Refining a nanobody against holo-[acyl-carrier-protein] synthase

The target was holo-[acyl-carrier-protein] synthase from Betaproteobacteria, the enzyme that attaches the phosphopantetheine arm to acyl carrier protein. The site was largely helical, with a little strand and an adjoining loop, and mixed hydrophobic side chains with charged ones.

Target sequence: MIVGIGTDVVVIARMRALYDRWGDRLVNRILGEQERQVFQARLGRGQAGLARAVSYLAKRFAAKEAVGKALGCGLSSPMSLHSLQVLNNAAGAPQAVAQKGLASYLSERGLVVHISVSDEQDLAQAFAIVESQPPLSSH

Starting nanobody: EVQLVESGGGLVQAGESLRLSCAASGSISGFFTAGWYRQPPGKQREGVAAITIFGKTYYAESVKGRFAISKANAKNTVYLQMNSLRPEDTAVYYCKVDTLDGIYWGQGTQVTVSS

Modelled complex:
């Protein structure tokens, strides 16, 4: 059963302006450890790498905002910029990976988060769905 | 070092309005979220409203349609417009700002709504 939905749009040029101003401090506040590794790898891919890294940052921020909206708490507890990482699975699709208090919150309530992220022109877009499912059986 | 000072609280009648302000005394040019929390008498602190760096707003269900959060970046100030106040809105209201340098809380301002 779908219990929440959220969408968010981030203007990539606005994220670029913040990155130009604050550099790695911005990245460290938005991205978790594994996300930062992906950001750095994209940044190192020549002249086009910066644009791709900033788009990655914008998409992750938009995804985290979309999830917060779908949960009804925004970026407030149990959600934070670091309570969720958005990591690609083996097929290359982004997956919401909850951590720490958010992981416990979702597990206790039988909630699953689904996301979709994309960019078009100068916009990063994210959609999030929170689904209620039966708790895992004992054992 | 950033210090947050809340103002605008006080005693009001049910149905009236108040506007809270949260002014930073230092540089907060890099905040990611700013918000208002409240602690009703004898209860746990709860989230009321939040605004993100890109201007997206979020509200607790109990205040939607009555409260509006906003910010003035040039003044390093976050506002909470509280309309149609109810006795259950009585609480100490705290400002929170999540910045590049960490999370800061104000000391709180009392809001009391009499019936």
């Amino acid at each position: 059963m779908i219990v929440g939905i959220g969408t968010d749009v981030v203007v990539i040029a606005r994220m670029r302006a913040l990155y130009d101003r604050w550099g790695d401090r911005l990245v460290n506040r938005i991205l978790g450890e594994q996300e930062r590794q992906v950001f750095q790898a994209r940044l190192g891919r020549g002249q086009a790498g910066l644009a791709r890294a900033v788009s990655y940052l914008a998409k992750r921020f938009a995804a985290k905002e979309a999830v917060g909206k779908a949960l009804g708490c925004g970026l407030s507890s149990p959600m934070s910029l670091h309570s969720l990482q958005v990591l690609n699975n083996a097929a290359g699709a982004p997956q919401a990976v909850a951590q720490k208090g958010l992981a416990s919150y979702l597990s206790e309530r039988g909630l699953v988060v689904h996301i979709s992220v994309s960019d078009e022109q100068d916009l990063a877009q994210a959609f999030a769905i929170v689904e209620s499912q039966p708790p895992l059986s004992s054992h | 070092e950033v210090q947050l000072v809340e103002s605008g609280g006080g005693l009001v009648q049910a149905g009236e309005s108040l506007r809270l302000s949260c002014a930073a005394s230092g540089s907060i040019s890099g905040f990611f979220t700013a918000g208002w929390y409240r602690q009703p008498p004898g209860k746990q602190r709860e989230g009321v409203a939040a605004i993100t760096i890109f201007g997206k707003t979020y509200y607790a269900e109990s205040v939607k349609g009555r409260f509006a959060i906003s910010k003035a970046n040039a003044k390093n100030t976050v506002y909470l417009q509280m309309n149609s106040l109810r006795p259950e809105d009585t609480a100490v209201y705290y400002c929170k700002v999540d910045t590049l340098d960490g999370i800061y809380w104000g000391q709180g301002t009392q809001v009391t709504v009499s019936s």

Every structure and every effect on binding described here was computed, not measured. Numbering is sequential along each chain and follows no antibody scheme. Each step applied changes to the working design, the best nanobody up to that point, and was judged against it.

1. I53→V + I103→T left predicted affinity about the same, and neither change was kept. In CDR2, valine reached target L18 and W22 just as isoleucine had. In CDR3, T103 turned a glancing contact with target R29 into a hydrogen bond, but the pair brought no net benefit.

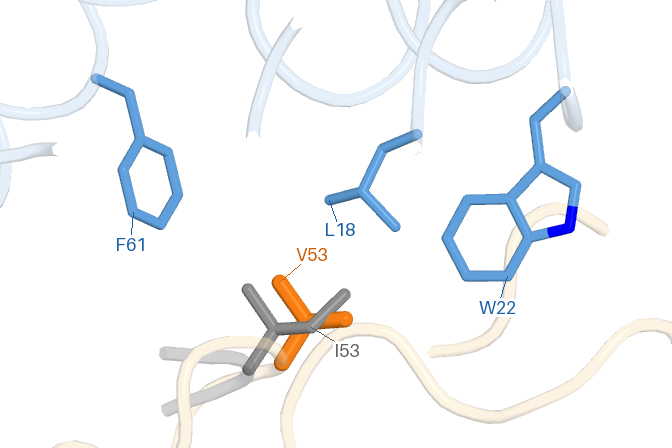
I53→V is shown beside target L18, W22 and F61, with the old side chain gray, the new one orange and target residues blue. Throughout, dashed lines are the polar contacts of just the one model drawn; the description keeps to bonds found in a majority of the models.

2. S29→N + G30→T + T99→K was predicted to bind worse and was dropped. Binder S29 and G30 in CDR1 had only brushed target W22, and T99 had grazed target R29. The variant could not be placed reliably, so repulsion between the new lysine and that arginine was only a possible explanation.

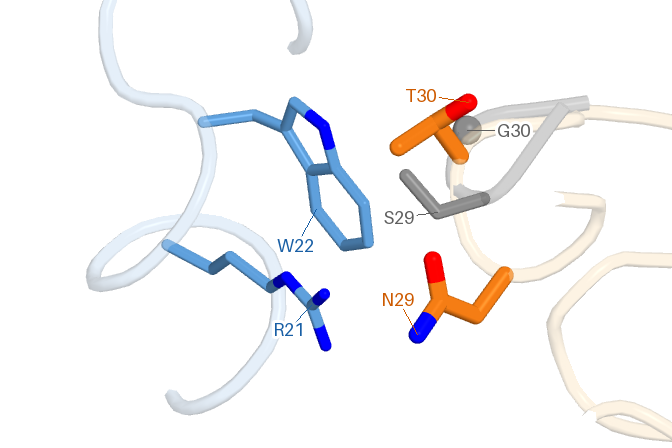
S29→N and G30→T are shown with target R21 and W22.

3. F54→L + D98→N + L100→R came out far behind in the prediction, with no dependable binding mode. Binder F54 had nestled among target V10, R14, M15, L18 and F61. In CDR3, D98 had formed a salt bridge with target R29, and L100 had lain against target W22, R25 and R29. Removing an acid and adding a base beside those arginines probably hurt, as might shrinking the phenylalanine.

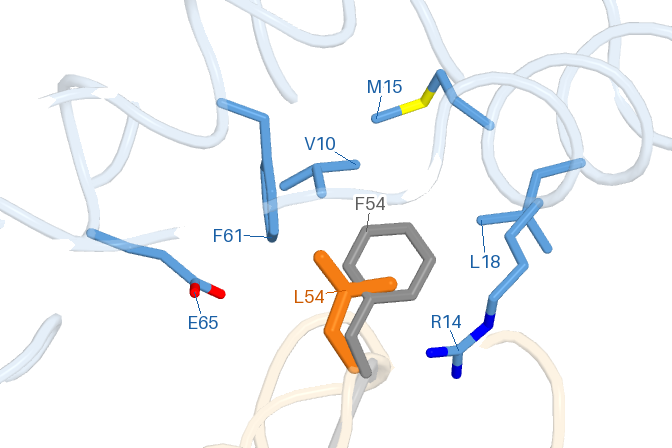
F54→L is overlaid on the earlier design's pose, among target V10, R14, M15, L18 and F61.

4. S29→A + T52→S + F54→Y + Y58→K was a far poorer predicted binder. Binder T52 had hydrogen-bonded to target E65, and Y58 had rested on target K69 and G74. No trustworthy complex emerged, but the changes could have forced a hydroxyl into the greasy surroundings of binder position 54 and set a lysine against target K69.

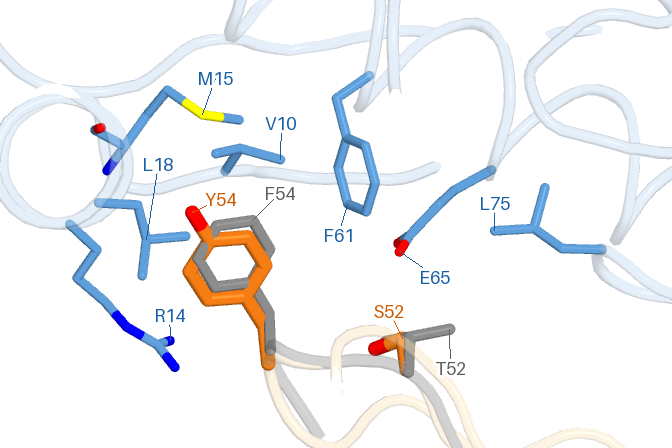
F54→Y and T52→S are overlaid on the earlier design's pose, near target V10, M15, L18, F61 and E65.

5. With F32→L + K56→S, predicted affinity increased greatly, and this became the working design. Binder K56 had formed a salt bridge with target D8 but sat near the like charge of target K69. Serine hydrogen-bonded to both, presumably relieving the repulsion. In CDR1, L32 retained the phenylalanine's contacts with target R29 and L81 while giving up L26 and I30. Elsewhere, binder Y37 met target S76, T52 met target F61, and Y58 hydrogen-bonded to the backbone of target G72. Neither change could be credited alone.

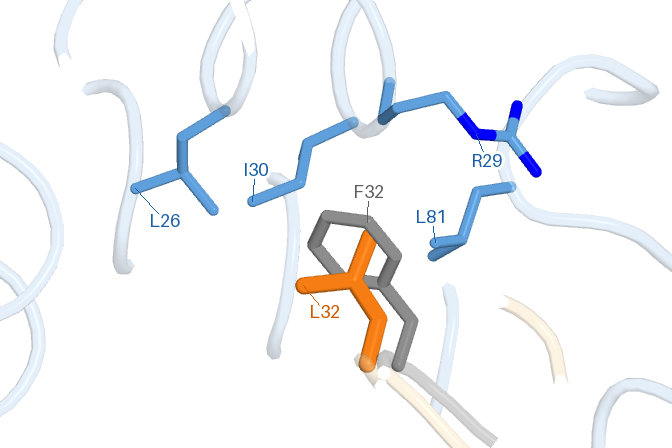
F32→L is shown with target L26, R29, I30 and L81.

6. L32→E + F54→R + I103→L underperformed badly in silico, and its placement was uncertain. Binder I103 had scarcely reached the target, so the likelier cause was charge at hydrophobic positions: glutamate where L32 had met target L81, and arginine where F54 had lain beside target V10, L18 and the positive R14.

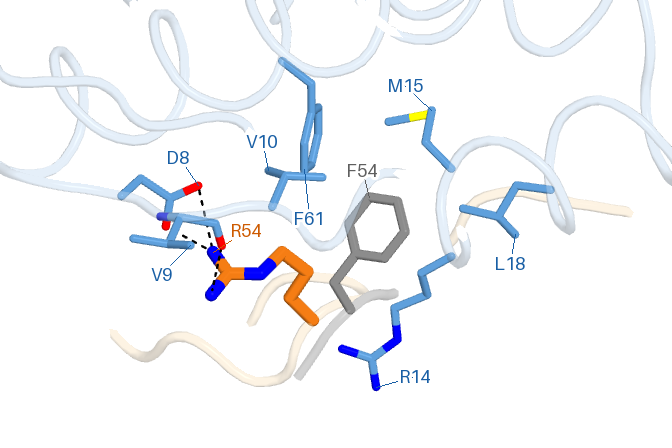
F54→R is shown among target D8, V10, R14, M15, L18 and F61.

7. L32→Y + I53→M + S56→W + Y58→M was predicted to bind far worse. The nanobody adopted a different pose. Its residue 56 left target D8 and K69 for W22, R25, L26 and R29, while residue 58 left the target's G72–G74 loop for R21 and W22. Binder Y32 had no consistent partner, and M53 only grazed target L75. The added bulk probably did not fit the original arrangement.

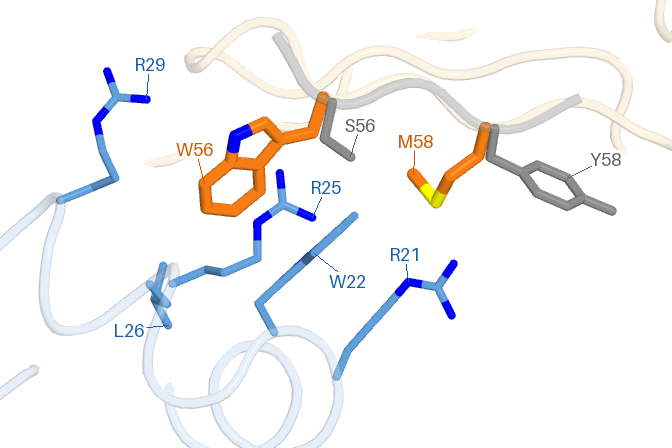
S56→W and Y58→M are shown with target R21, W22, R25, L26 and R29, the old binder overlaid on the variant's pose.

8. Predicted affinity decreased sharply with G30→F + T52→Y + T99→D + L100→W. Binder T52 had fitted against target F61 and E65, L100 against target W22, R25, L26 and R29, and the backbone of T99 had bonded to target R29. Three new aromatic side chains may have crowded the interface, though there was no reliable structure to confirm it.

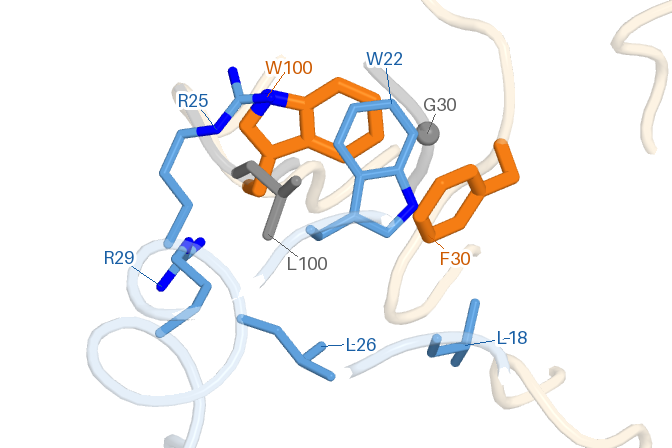
L100→W and G30→F are shown with target L18, W22, R25, L26 and R29.

9. T33→V + I53→V + G55→D + Y58→A came out ahead in the prediction, and all four changes were carried forward. Binder D55 made a salt bridge with target R14 where glycine had lacked a partner, V33 added target L81 to its contact with L75, and S56 gained a hydrogen bond to target E65. These gains apparently outweighed several losses. Binder V53 retained only target L18, A58 only target C73, and L100 no longer leaned on target R29.

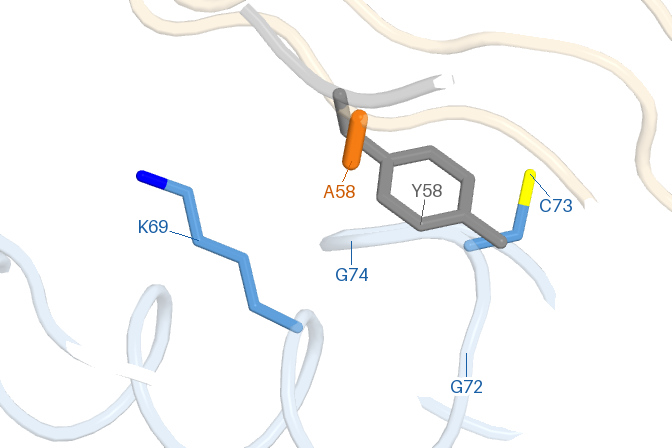
Y58→A is shown beside target K69, G72, C73 and G74.

10. V33→M + F54→Q + A58→N + D98→Y made a much poorer predicted binder, with no settled position on the target. It swapped the binder's F54 ring for a polar amide and removed the acid that paired with target R29. Either could have been costly, as could larger side chains facing target L75 and C73.

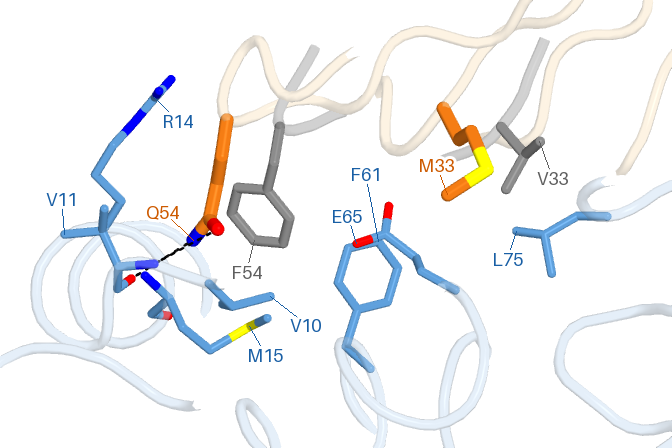
F54→Q and V33→M are shown with target V10, R14, M15, F61 and L75.

11. L32→E + A58→I + Y59→T fell far behind in the prediction and gave no convincing complex. Binder A58 and, loosely, Y59 had adjoined target C73, while L32 had met target R29 and L81. As in step 6, the nearby arginine may not have repaid the cost of burying a glutamate, although L32→E was never tested alone.

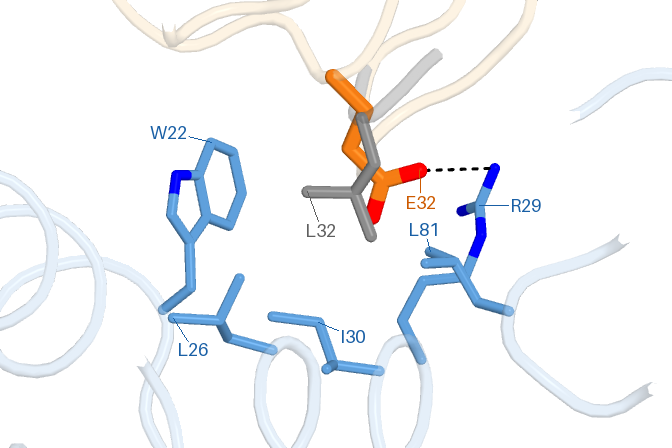
L32→E is shown with target W22, L26, R29, I30 and L81.

12. T57→K + T99→A + L100→I + G102→H underperformed in silico and was set aside. The changed positions kept their contacts, including binder I100 with target W22, R25 and L26. Binder S56 lost its bond to target E65, but S29 gained contact with target W22 and V53 a backbone bond to target R14. The contacts did not clearly explain the decline.

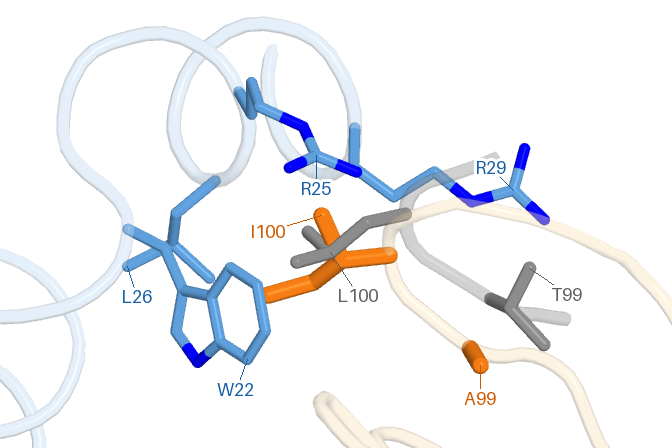
L100→I and T99→A are shown with target W22, R25, L26 and R29.

13. G30→L + T99→P + I103→T was predicted to bind better and became the working design. Binder L30 settled against target W22, which glycine had only skimmed, and S29 joined it. P99 preserved the backbone hydrogen bond to target R29 and may have stiffened CDR3, while T103 and the backbone of G102 added bonds to the same arginine. I103→T had also appeared in the neutral step 1, so its bond alone might not account for the gain.

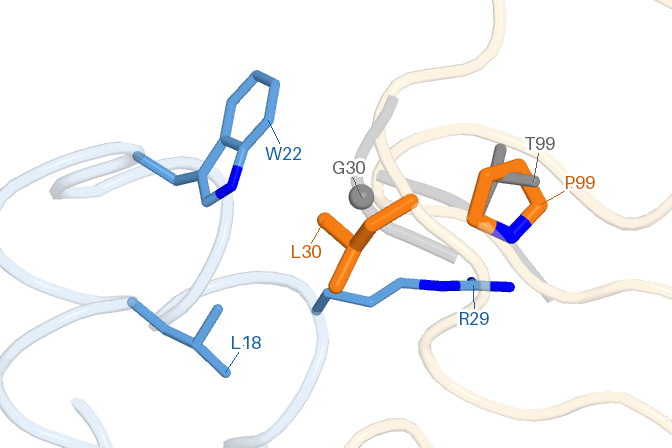
T99→P and G30→L are shown with target L18, W22 and R29.

14. With T52→S + S56→G + D98→G + G102→E, predicted affinity decreased steeply. Binder G56 lost the serine's hydrogen bonds to target D8, E65 and K69, and S52 lost contact with E65. Target R29 lost its salt bridge from binder position 98 and its backbone bond from 102. Binder Y37 also released the backbone of target S77. Stripping out these polar contacts was the likely cause.

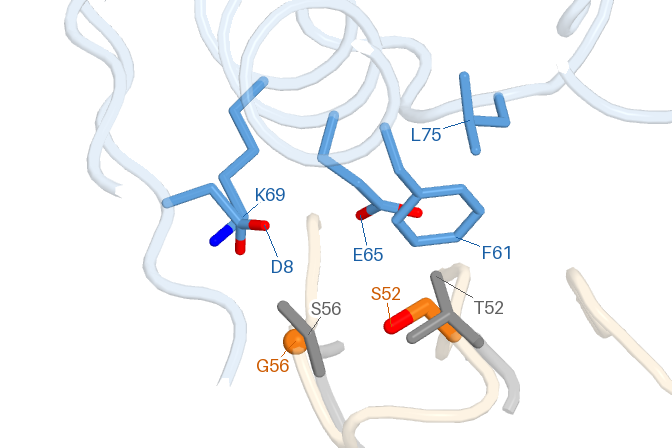
T52→S and S56→G are shown with target D8, F61, E65, K69 and L75.

15. F54→L + D98→N + G102→S was predicted to bind much worse. Binder L54 held most of the ring's contacts but missed target M15, N98 could not form the salt bridge with target R29, and A58 slipped off target C73. S102 kept its backbone bond, so suspicion fell on the two changes shared with step 3, without separating them.

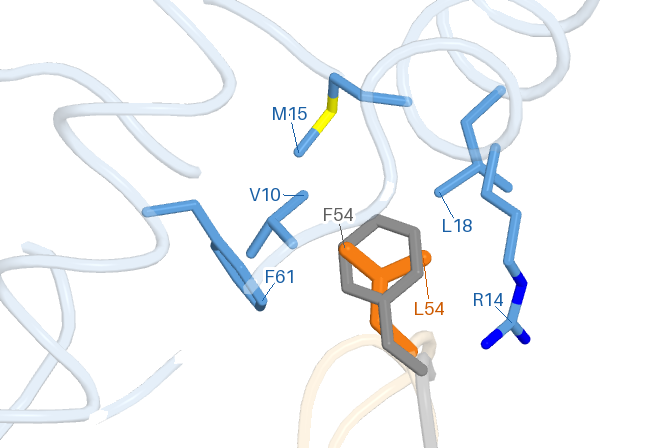
F54→L is shown among target V10, R14, M15, L18 and F61.

The best design came from step 13 and combined the changes of steps 5, 9 and 13. It was a far better predicted binder than the starting nanobody, with a confidently modelled interface.

Final nanobody: EVQLVESGGGLVQAGESLRLSCAASGSISLFLVAGWYRQPPGKQREGVAAITVFDSTAYAESVKGRFAISKANAKNTVYLQMNSLRPEDTAVYYCKVDPLDGTYWGQGTQVTVSS

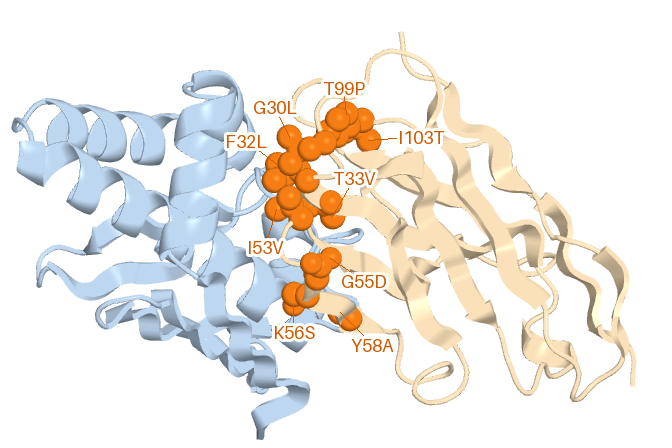
The whole final complex is shown with the target pale blue, the binder pale orange and side chains that differ from the start as orange spheres.

The predictions favored hydrophobic anchors bordered by matched polar groups. The anchors were binder F54 among target V10, R14, M15, L18 and F61, with V53 alongside, L32 and V33 against target L81, and L30 and L100 around target W22. Binder acids at 55, 98 and 101 paired with target R14, R29 and R25 respectively. A small hydroxyl side chain at binder 56 suited the mixed charges of target D8, E65 and K69, while T103 and the CDR3 backbone hydrogen-bonded to target R29.

Because changes always came in groups, the warnings are inferences. The predictions disfavored designs that replaced binder F54 or D98, put an acid at 32, brought positive charge near the target's arginines or K69, or placed large aromatics at 52, 56 or 100.